Side-chain chemistry of a minibinder against a T5 Orf172 domain protein

A binder at this site must cover nonpolar side chains scattered over helices, strands and loops while accommodating the charged and polar groups among them. The target is a bacteriophage T5 Orf172 DNA-binding domain-containing protein from Alphaproteobacteria, possibly one domain of it. All structures here are computed, and every binding outcome is inferred from them without measurement.

Target sequence: MATVYVLTNPAFENYVKIGRTTNLVQRLRQLDNTSVPLPFRCVYAVEVEDEAEVEKLVHQAFADHRTRTTREFFEIDPQRVIAALKLTRGLDVTPKGDIAEDEEGIKALEKATRRPRKTFKLTDAGLKIGDIINYSNNEKITAQVVSEKKILFESEETSLSKSALKLLHRDGYTWLCCTNSLVSGIHVVNPAW

Starting binder sequence: GSDDEDDMTVAFLGPDGTVREYSRSEIVALIQQKGIDDLTPIEKLAFAFLFGSDRTPEELQELFPNISRREIIFMLMMIHEFQEMLDEEQ

Structure prediction before any mutation:
């Protein structure tokens, strides 16, 4: 019994690596080496009796999507490969979380797969330079908008996030963690509007 | 998919040394019970982190039609900046 796997990598958009291994965790760590800028993400893995034959047949089935005959990379939607591998009816052994050489690699992969974000400005929330904003639970704590992204808070030009963090620390709170992504932390007070 | 979005939690250490943990389902229930305006500052922060890290303003307005676009934009600004600060602290 060994594993046939399907990998993606944000650095190689539109490519799928299809391979086999007897030790999936070790293989994923080995693939996170100095030749790649990001770890691979295992999107599907199945235990089968003849992994060499399964891999061979899947490579043949998608051969017209293979970029180089000497490489195991295919320019194809990973869902098509996953569907083909499900025909084996083998045991699904897809890892529940990302596996990389180190924690820095896992964080880099999470950042790279995060959806592109629109950059927001204070004007997008309907504020203009000179406007006064209040901390939600204490109208005596104020800040003044001084640019599209900055406020004057307690005589210091700063951001919403940094000022909110100061206020949260004043209240004695510390951000500890988030499950499925451990984040040790600093806390942000919602500026409430 | 993964169940991590439904199981996601965030935890805070309070000034008395107690840990307060919130899940996505708990925050939804709190919003349904008392509305966004009556959430405590910590509850609002938990909401922002649990829902603001991976969603657009339009998606959040669909999930929570009673939250103003202004509040959503402030939440997204703060959470996006905070996550960038965390990404840089490695």
């Amino acid at each position: 019994m060994a594993t046939v796997y399907v990998l993606t990598n944000p650095a190689f958009e539109n490519y799928v690596k299809i391979g086999r291994t007897t030790n999936l965790v070790q293989r994923l760590r080995q693939l996170d080496n100095t030749s790649v800028p990001l770890p691979f993400r295992c999107v599907y893995a199945v235990e089968v009796e003849d992994e060499a034959e399964v891999e061979k047949l899947v490579h043949q089935a998608f051969a017209d999507h293979r970029t180089r005959t000497t490489r195991e990379f295919f320019e194809i939607d990973p869902q098509r490969v996953i569907a083909a591998l499900k025909l084996t009816r083998g045991l699904d052994v897809t890892p529940k979380g990302d596996i990389a050489e180190d924690e820095e690699g896992i964080k880099a992969l999470e950042k790279a797969t995060r959806r592109p974000r629109k950059t927001f400005k204070l004007t997008d929330a309907g504020l203009k330079i000179g406007d006064i904003i209040n901390y939600s639970n204490n109208e005596k704590i104020t800040a003044q908008v001084v640019s599209e992204k900055k406020i004057l808070f307690e005589s210091e030009e700063t951001s919403l996030s940094k000022s909110a963090l100061k206020l949260l620390h004043r209240d004695g709170y510390t951000w500890l963690c988030c499950t499925n992504s451990l984040v040790s932390g600093i806390h942000v007070v919602n500026p409430a509007w | 998919g993964s169940d991590d979005e439904d199981d996601m939690t965030v935890a805070f250490l309070g000034p008395d040394g107690t840990v307060r943990e919130y899940s996505r389902s708990e925050i939804v229930a709190l919003i349904q019970q008392k509305g966004i305006d009556d959430l405590t500052p910590i509850e609002k922060l938990a909401f922002a982190f649990l829902f603001g890290s991976d969603r657009t303003p339009e998606e959040l307005q669909e999930l929570f039609p009673n939250i103003s676009r202004r509040e959503i934009i402030f939440m997204l600004m703060m959470i996006h900046e905070f996550q960038e600060m965390l990404d840089e602290e490695q």

The 90-residue starting binder, which has no reliable predicted pose, is the first lead. Each trial mutates the current lead and is compared with it.

Trial 1 makes I42V in binder helix 2, where Ile42 has no assignable contacts. The mutation is predicted to be affinity-neutral and is not kept. The pose remains unresolved, so this says little about what the position needs.

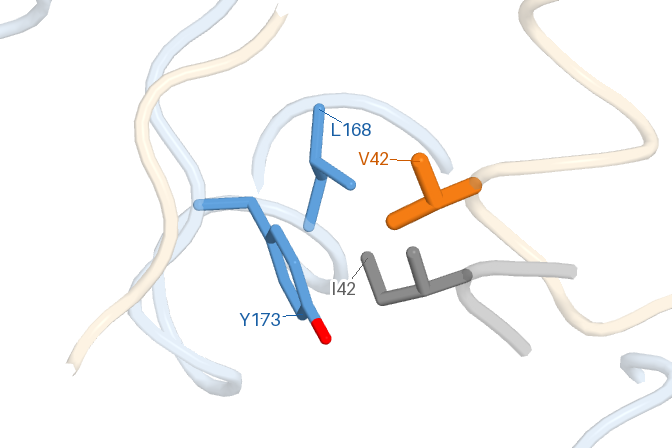
I42V near target Leu168 and Tyr173, with the old side chain gray, the new one orange and target residues blue, as in all close-ups. Dashes in these pictures mark polar contacts in a single prediction; only those that persist from model to model count as bonds in the text.

Trial 2 makes F74L in helix 4, where Phe74 likewise has no assignable partners. Predicted binding far surpasses that of the current lead, and the mutation is carried forward. A well-defined complex appears, with Leu74 against target Ala125, Leu127 and Leu160. This aliphatic patch probably accommodates a branched leucine more easily than a bulky, rigid ring.

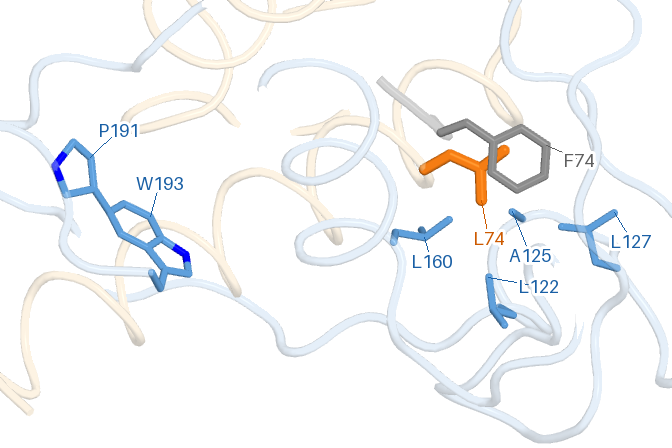
F74L with target Leu122, Ala125, Leu127 and Leu160.

Trial 3 combines F12Q, R55N and M78L. In the binder's loops, Phe12 rests on target Leu168 and Trp175, and Arg55 grazes Arg115. Met78, in helix 4, meets target Leu160, Ser161 and Ala164. The model estimates greatly diminished binding, and the set is dropped. No dependable pose remains. Disturbing two nonpolar contacts may be responsible, but the individual effects cannot be separated.

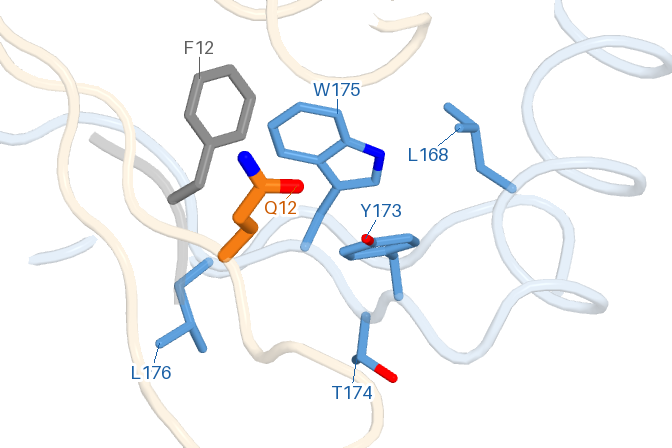
F12Q with target Leu168, Tyr173 and Trp175.

Trial 4 combines L13I, T56V and R70F. Binder loop residue Leu13 touches target Leu176 and shares a backbone hydrogen bond with Thr174, while Thr56 skims Arg115. Arg70, in helix 4, hydrogen-bonds to the backbone of target Ala125 and Gly126 and lies against Leu127. Predicted binding deteriorates, and the set is discarded. The pose shifts: Ile13 pairs with target Trp175 instead, Val56 remains peripheral, and Phe70 touches Ala125 and Gly126 without hydrogen bonds. Either the altered backbone pairing or the loss of arginine could contribute.

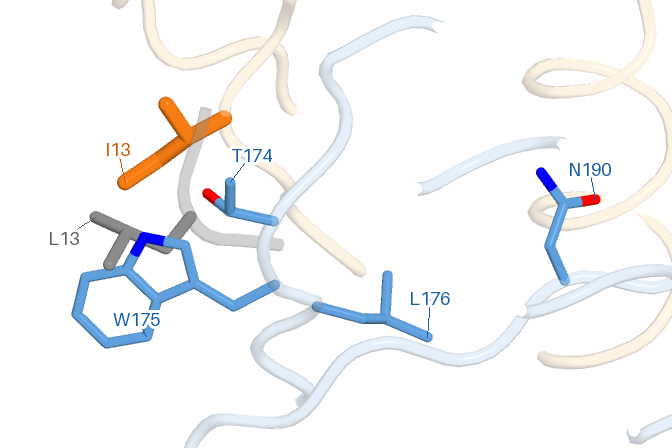
L13I with target Thr174, Trp175 and Leu176.

Trial 5 makes I73M in helix 4, where Ile73 sits against target Phe120, Asp124 and Ala125. The mutation is predicted to be strongly affinity-reducing and is not kept. The binder no longer settles into a credible pose. Both residues are nonpolar, so the compact, branched shape of isoleucine probably matters.

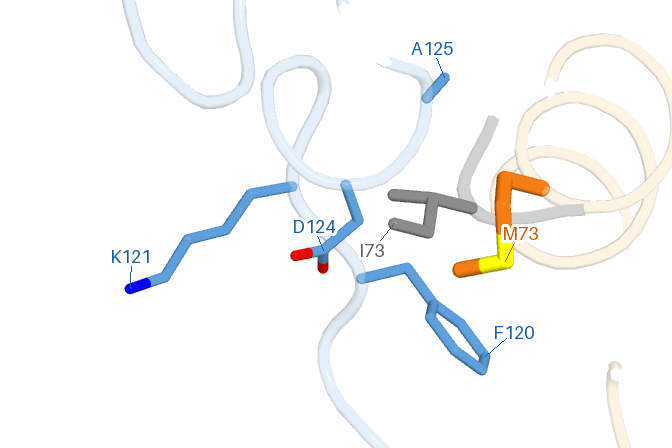
I73M with target Phe120, Asp124 and Ala125.

Trial 6 makes Q83E in helix 4, where Gln83 hydrogen-bonds to target Arg117. Modelled binding exceeds that of the current lead, and the mutation is retained. Glu83 forms a salt bridge with the same arginine, apparently adding charge attraction to a contact that already has the right reach.

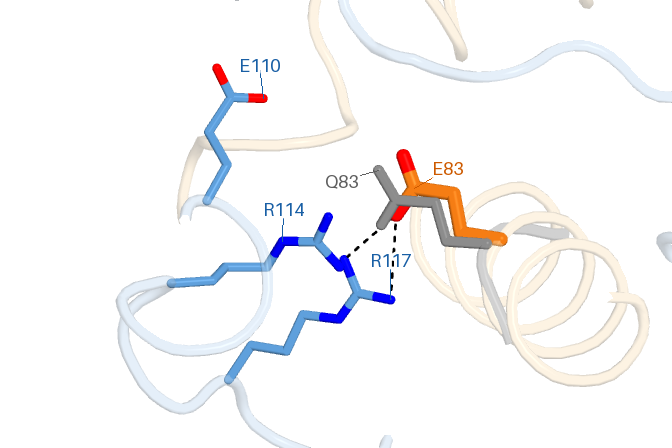
Q83E with target Arg114 and Arg117.

Trial 7 combines D3S, A11P and L45F. Binder loop residue Asp3 has no persistent target contact. Ala11, also in a loop, touches target Leu176 and makes backbone hydrogen bonds with Leu176 and Cys177. Leu45, in helix 2, meets target Leu168. The model estimates boosted binding, and all three are carried forward. Ser3 still has no steady partner, Pro11 keeps only the Leu176 backbone bond, and Phe45 stays on Leu168. Binder Phe12 gains target Leu165, although some contacts elsewhere lapse. Proline may stiffen the loop and phenylalanine may fill more space, but neither can be credited alone.

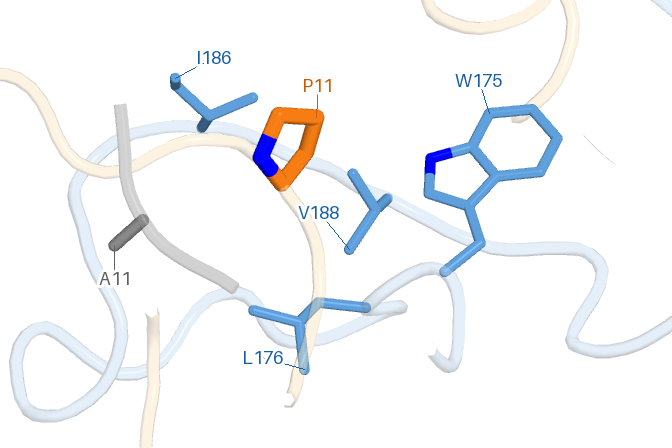
A11P with target Trp175, Leu176 and Ile186, with the old binder laid onto the new pose.

Trial 8 makes S53D in a binder loop, where the backbone of Ser53 hydrogen-bonds to target Arg117. Predicted binding worsens, and serine stays. Asp53 forms a salt bridge with Arg117, while binder Pro41 loses target Leu167. Since binder Glu83 already pairs with this arginine, a second carboxylate may compete for it.

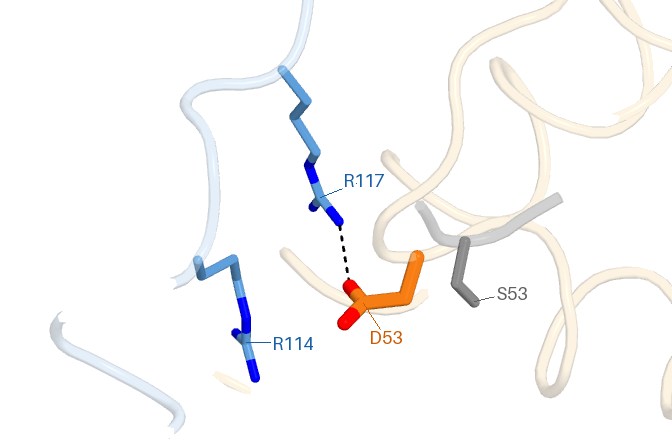
S53D with target Arg114 and Arg117.

Trial 9 makes F12I, replacing a loop residue whose ring touches target Leu165, Leu168, Tyr173, Thr174 and Trp175. The mutation is predicted to be strongly affinity-reducing and is dropped. Ile12 reaches only Tyr173, and the pose shifts. Nonpolar character alone seems insufficient where a broad, flat ring had spanned the pocket.

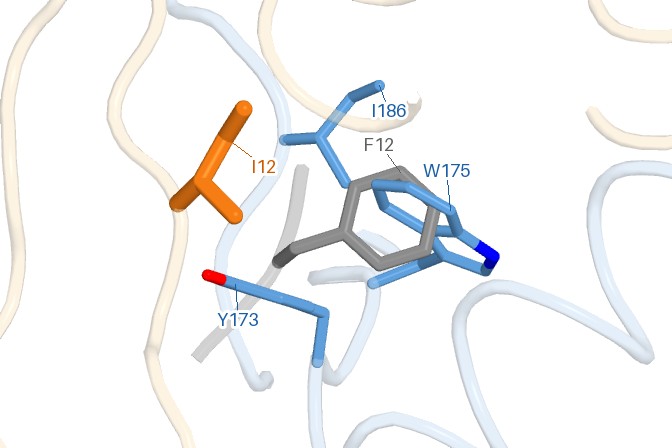
F12I with target Tyr173, Trp175 and Ile186, with the old binder laid onto the new pose.

Trial 10 makes P15L in the same loop, where Pro15 lies on target Gly172 and Tyr173. Predicted binding trails that of the current lead, so proline stays. Leu15 touches target His169 and Gly172 and gains a backbone hydrogen bond with Gly172, but it leaves Tyr173. The pose moves, and binder Phe12 loses target Leu165 and Thr174. Proline probably helps hold the loop in shape against the tyrosine.

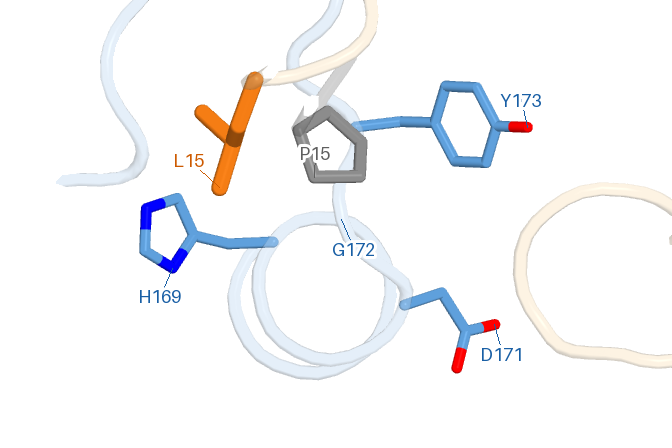
P15L with target His169, Gly172 and Tyr173.

Trial 11 makes R70Q in helix 4, where Arg70 now rests on target Ala125 and Leu127. The model estimates diminished binding, and the mutation is not kept. Gln70 touches Ala125 and hydrogen-bonds to its backbone but misses Leu127, as Phe70 did. Binder Phe12 also sheds several contacts. Arginine's long reach may help seat the helix.

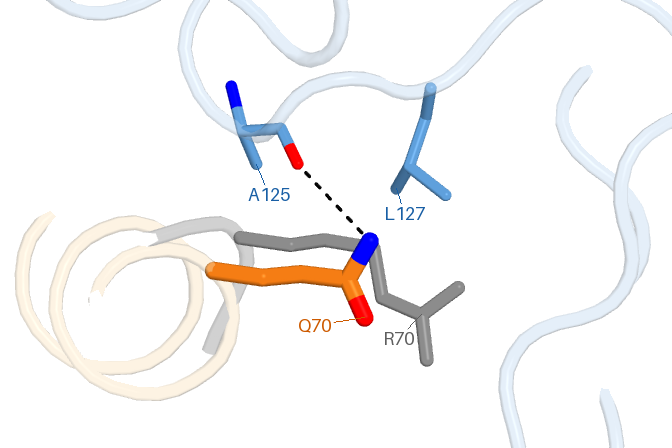
R70Q with target Ala125 and Leu127.

Trial 12 makes E81H in helix 4, where Glu81 hydrogen-bonds to target Ser159 and touches Ser161. Binding is predicted to decline, and glutamate stays. His81 hydrogen-bonds to Ser161 instead, while binder Pro41 and Lys44 lose target Leu167 and Tyr135, respectively. A flexible carboxylate may suit this pair of serines better than an imidazole does.

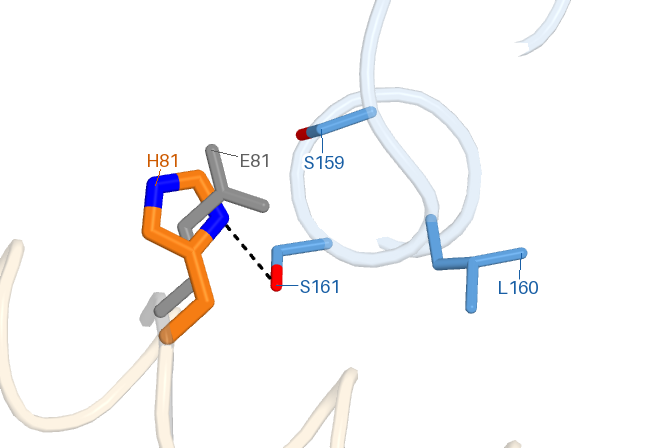
E81H with target Ser159, Leu160 and Ser161.

Trial 13 combines P15K, L39V and R70K. Binder Pro15 lies on target Gly172 and Tyr173, loop residue Leu39 brushes Ser136, and Arg70 meets Ala125 and Leu127. The combination is predicted to be affinity-reducing and is discarded. Lys15 touches target Asp171 and Gly172 and bonds to the Gly172 backbone, Val39 remains marginal, and Lys70 keeps only Ala125. The loss of Tyr173 and Leu127 echoes earlier substitutions at 15 and 70, though no single cause is isolated.

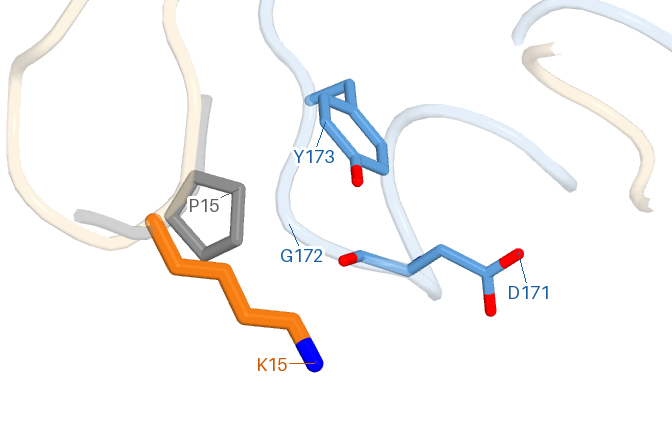
P15K with target Asp171, Gly172 and Tyr173.

Trial 14 makes I42E in helix 2, where Ile42 now contacts target Leu168 and Tyr173. Modelled binding falls far below that of the current lead, and the mutation is dropped. Glu42 keeps only Tyr173, the pose shifts, and binder Phe12 loses target Leu165, Leu168 and Tyr173. A charge probably disrupts this shared nonpolar cluster.

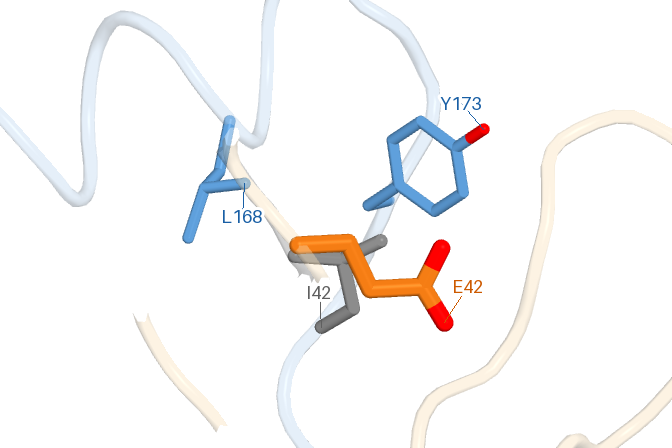
I42E with target Leu168 and Tyr173.

Trial 15 makes F12H, again replacing the ring that spans target Leu165, Leu168, Tyr173, Thr174 and Trp175. The model estimates weaker binding, and phenylalanine stays. His12 holds Tyr173 and Trp175 but loses both leucines and Thr174 as the pose shifts. The milder penalty than with isoleucine suggests that a flat ring helps, although this one may be too small and polar.

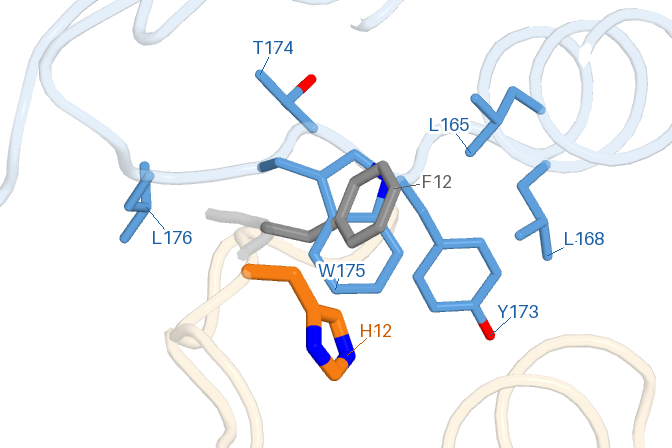
F12H with target Leu165, Leu168, Tyr173 and Trp175.

The best design overall is the lead from trial 7, carrying D3S, A11P, L45F, F74L and Q83E. It has a well-defined modelled interface and is predicted to bind far better than the start.

Final binder sequence: GSSDEDDMTVPFLGPDGTVREYSRSEIVALIQQKGIDDLTPIEKFAFAFLFGSDRTPEELQELFPNISRREIILMLMMIHEFEEMLDEEQ

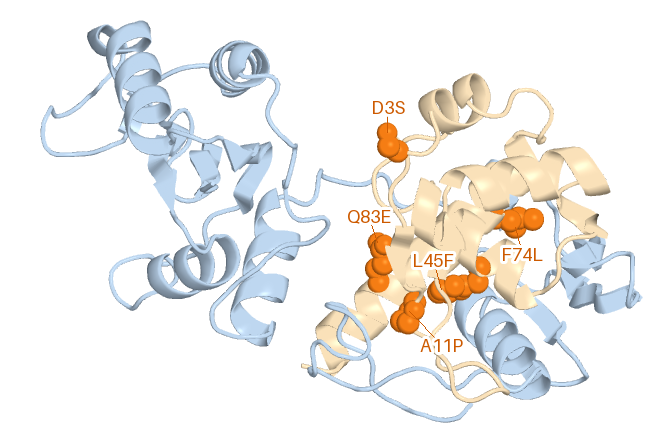
The final complex, with the target pale blue, the binder pale orange and side chains that differ from the start as orange spheres.

The predictions favor close nonpolar fit in two regions. Around target Phe120, Ala125, Leu127 and Leu160, binder helix 4 is best served by isoleucine at 73, leucine at 74 and arginine at 70. Around target Leu168, Tyr173 and Trp175, the models prefer phenylalanine at binder position 12, a nonpolar residue such as isoleucine at 42, and proline at 15. Pro11 and Phe45 fit here too, but are supported only as part of a combination. Among polar contacts, the predictions favor glutamate at binder position 81 for target Ser159 and at 83 for Arg117.

They disfavor an aromatic ring at 74, methionine at 73, smaller or more polar residues at 12, a carboxylate at 42, and a second acid near target Arg117 at 53. A new hydrogen bond or salt bridge is not expected to help when it comes at the cost of nonpolar packing.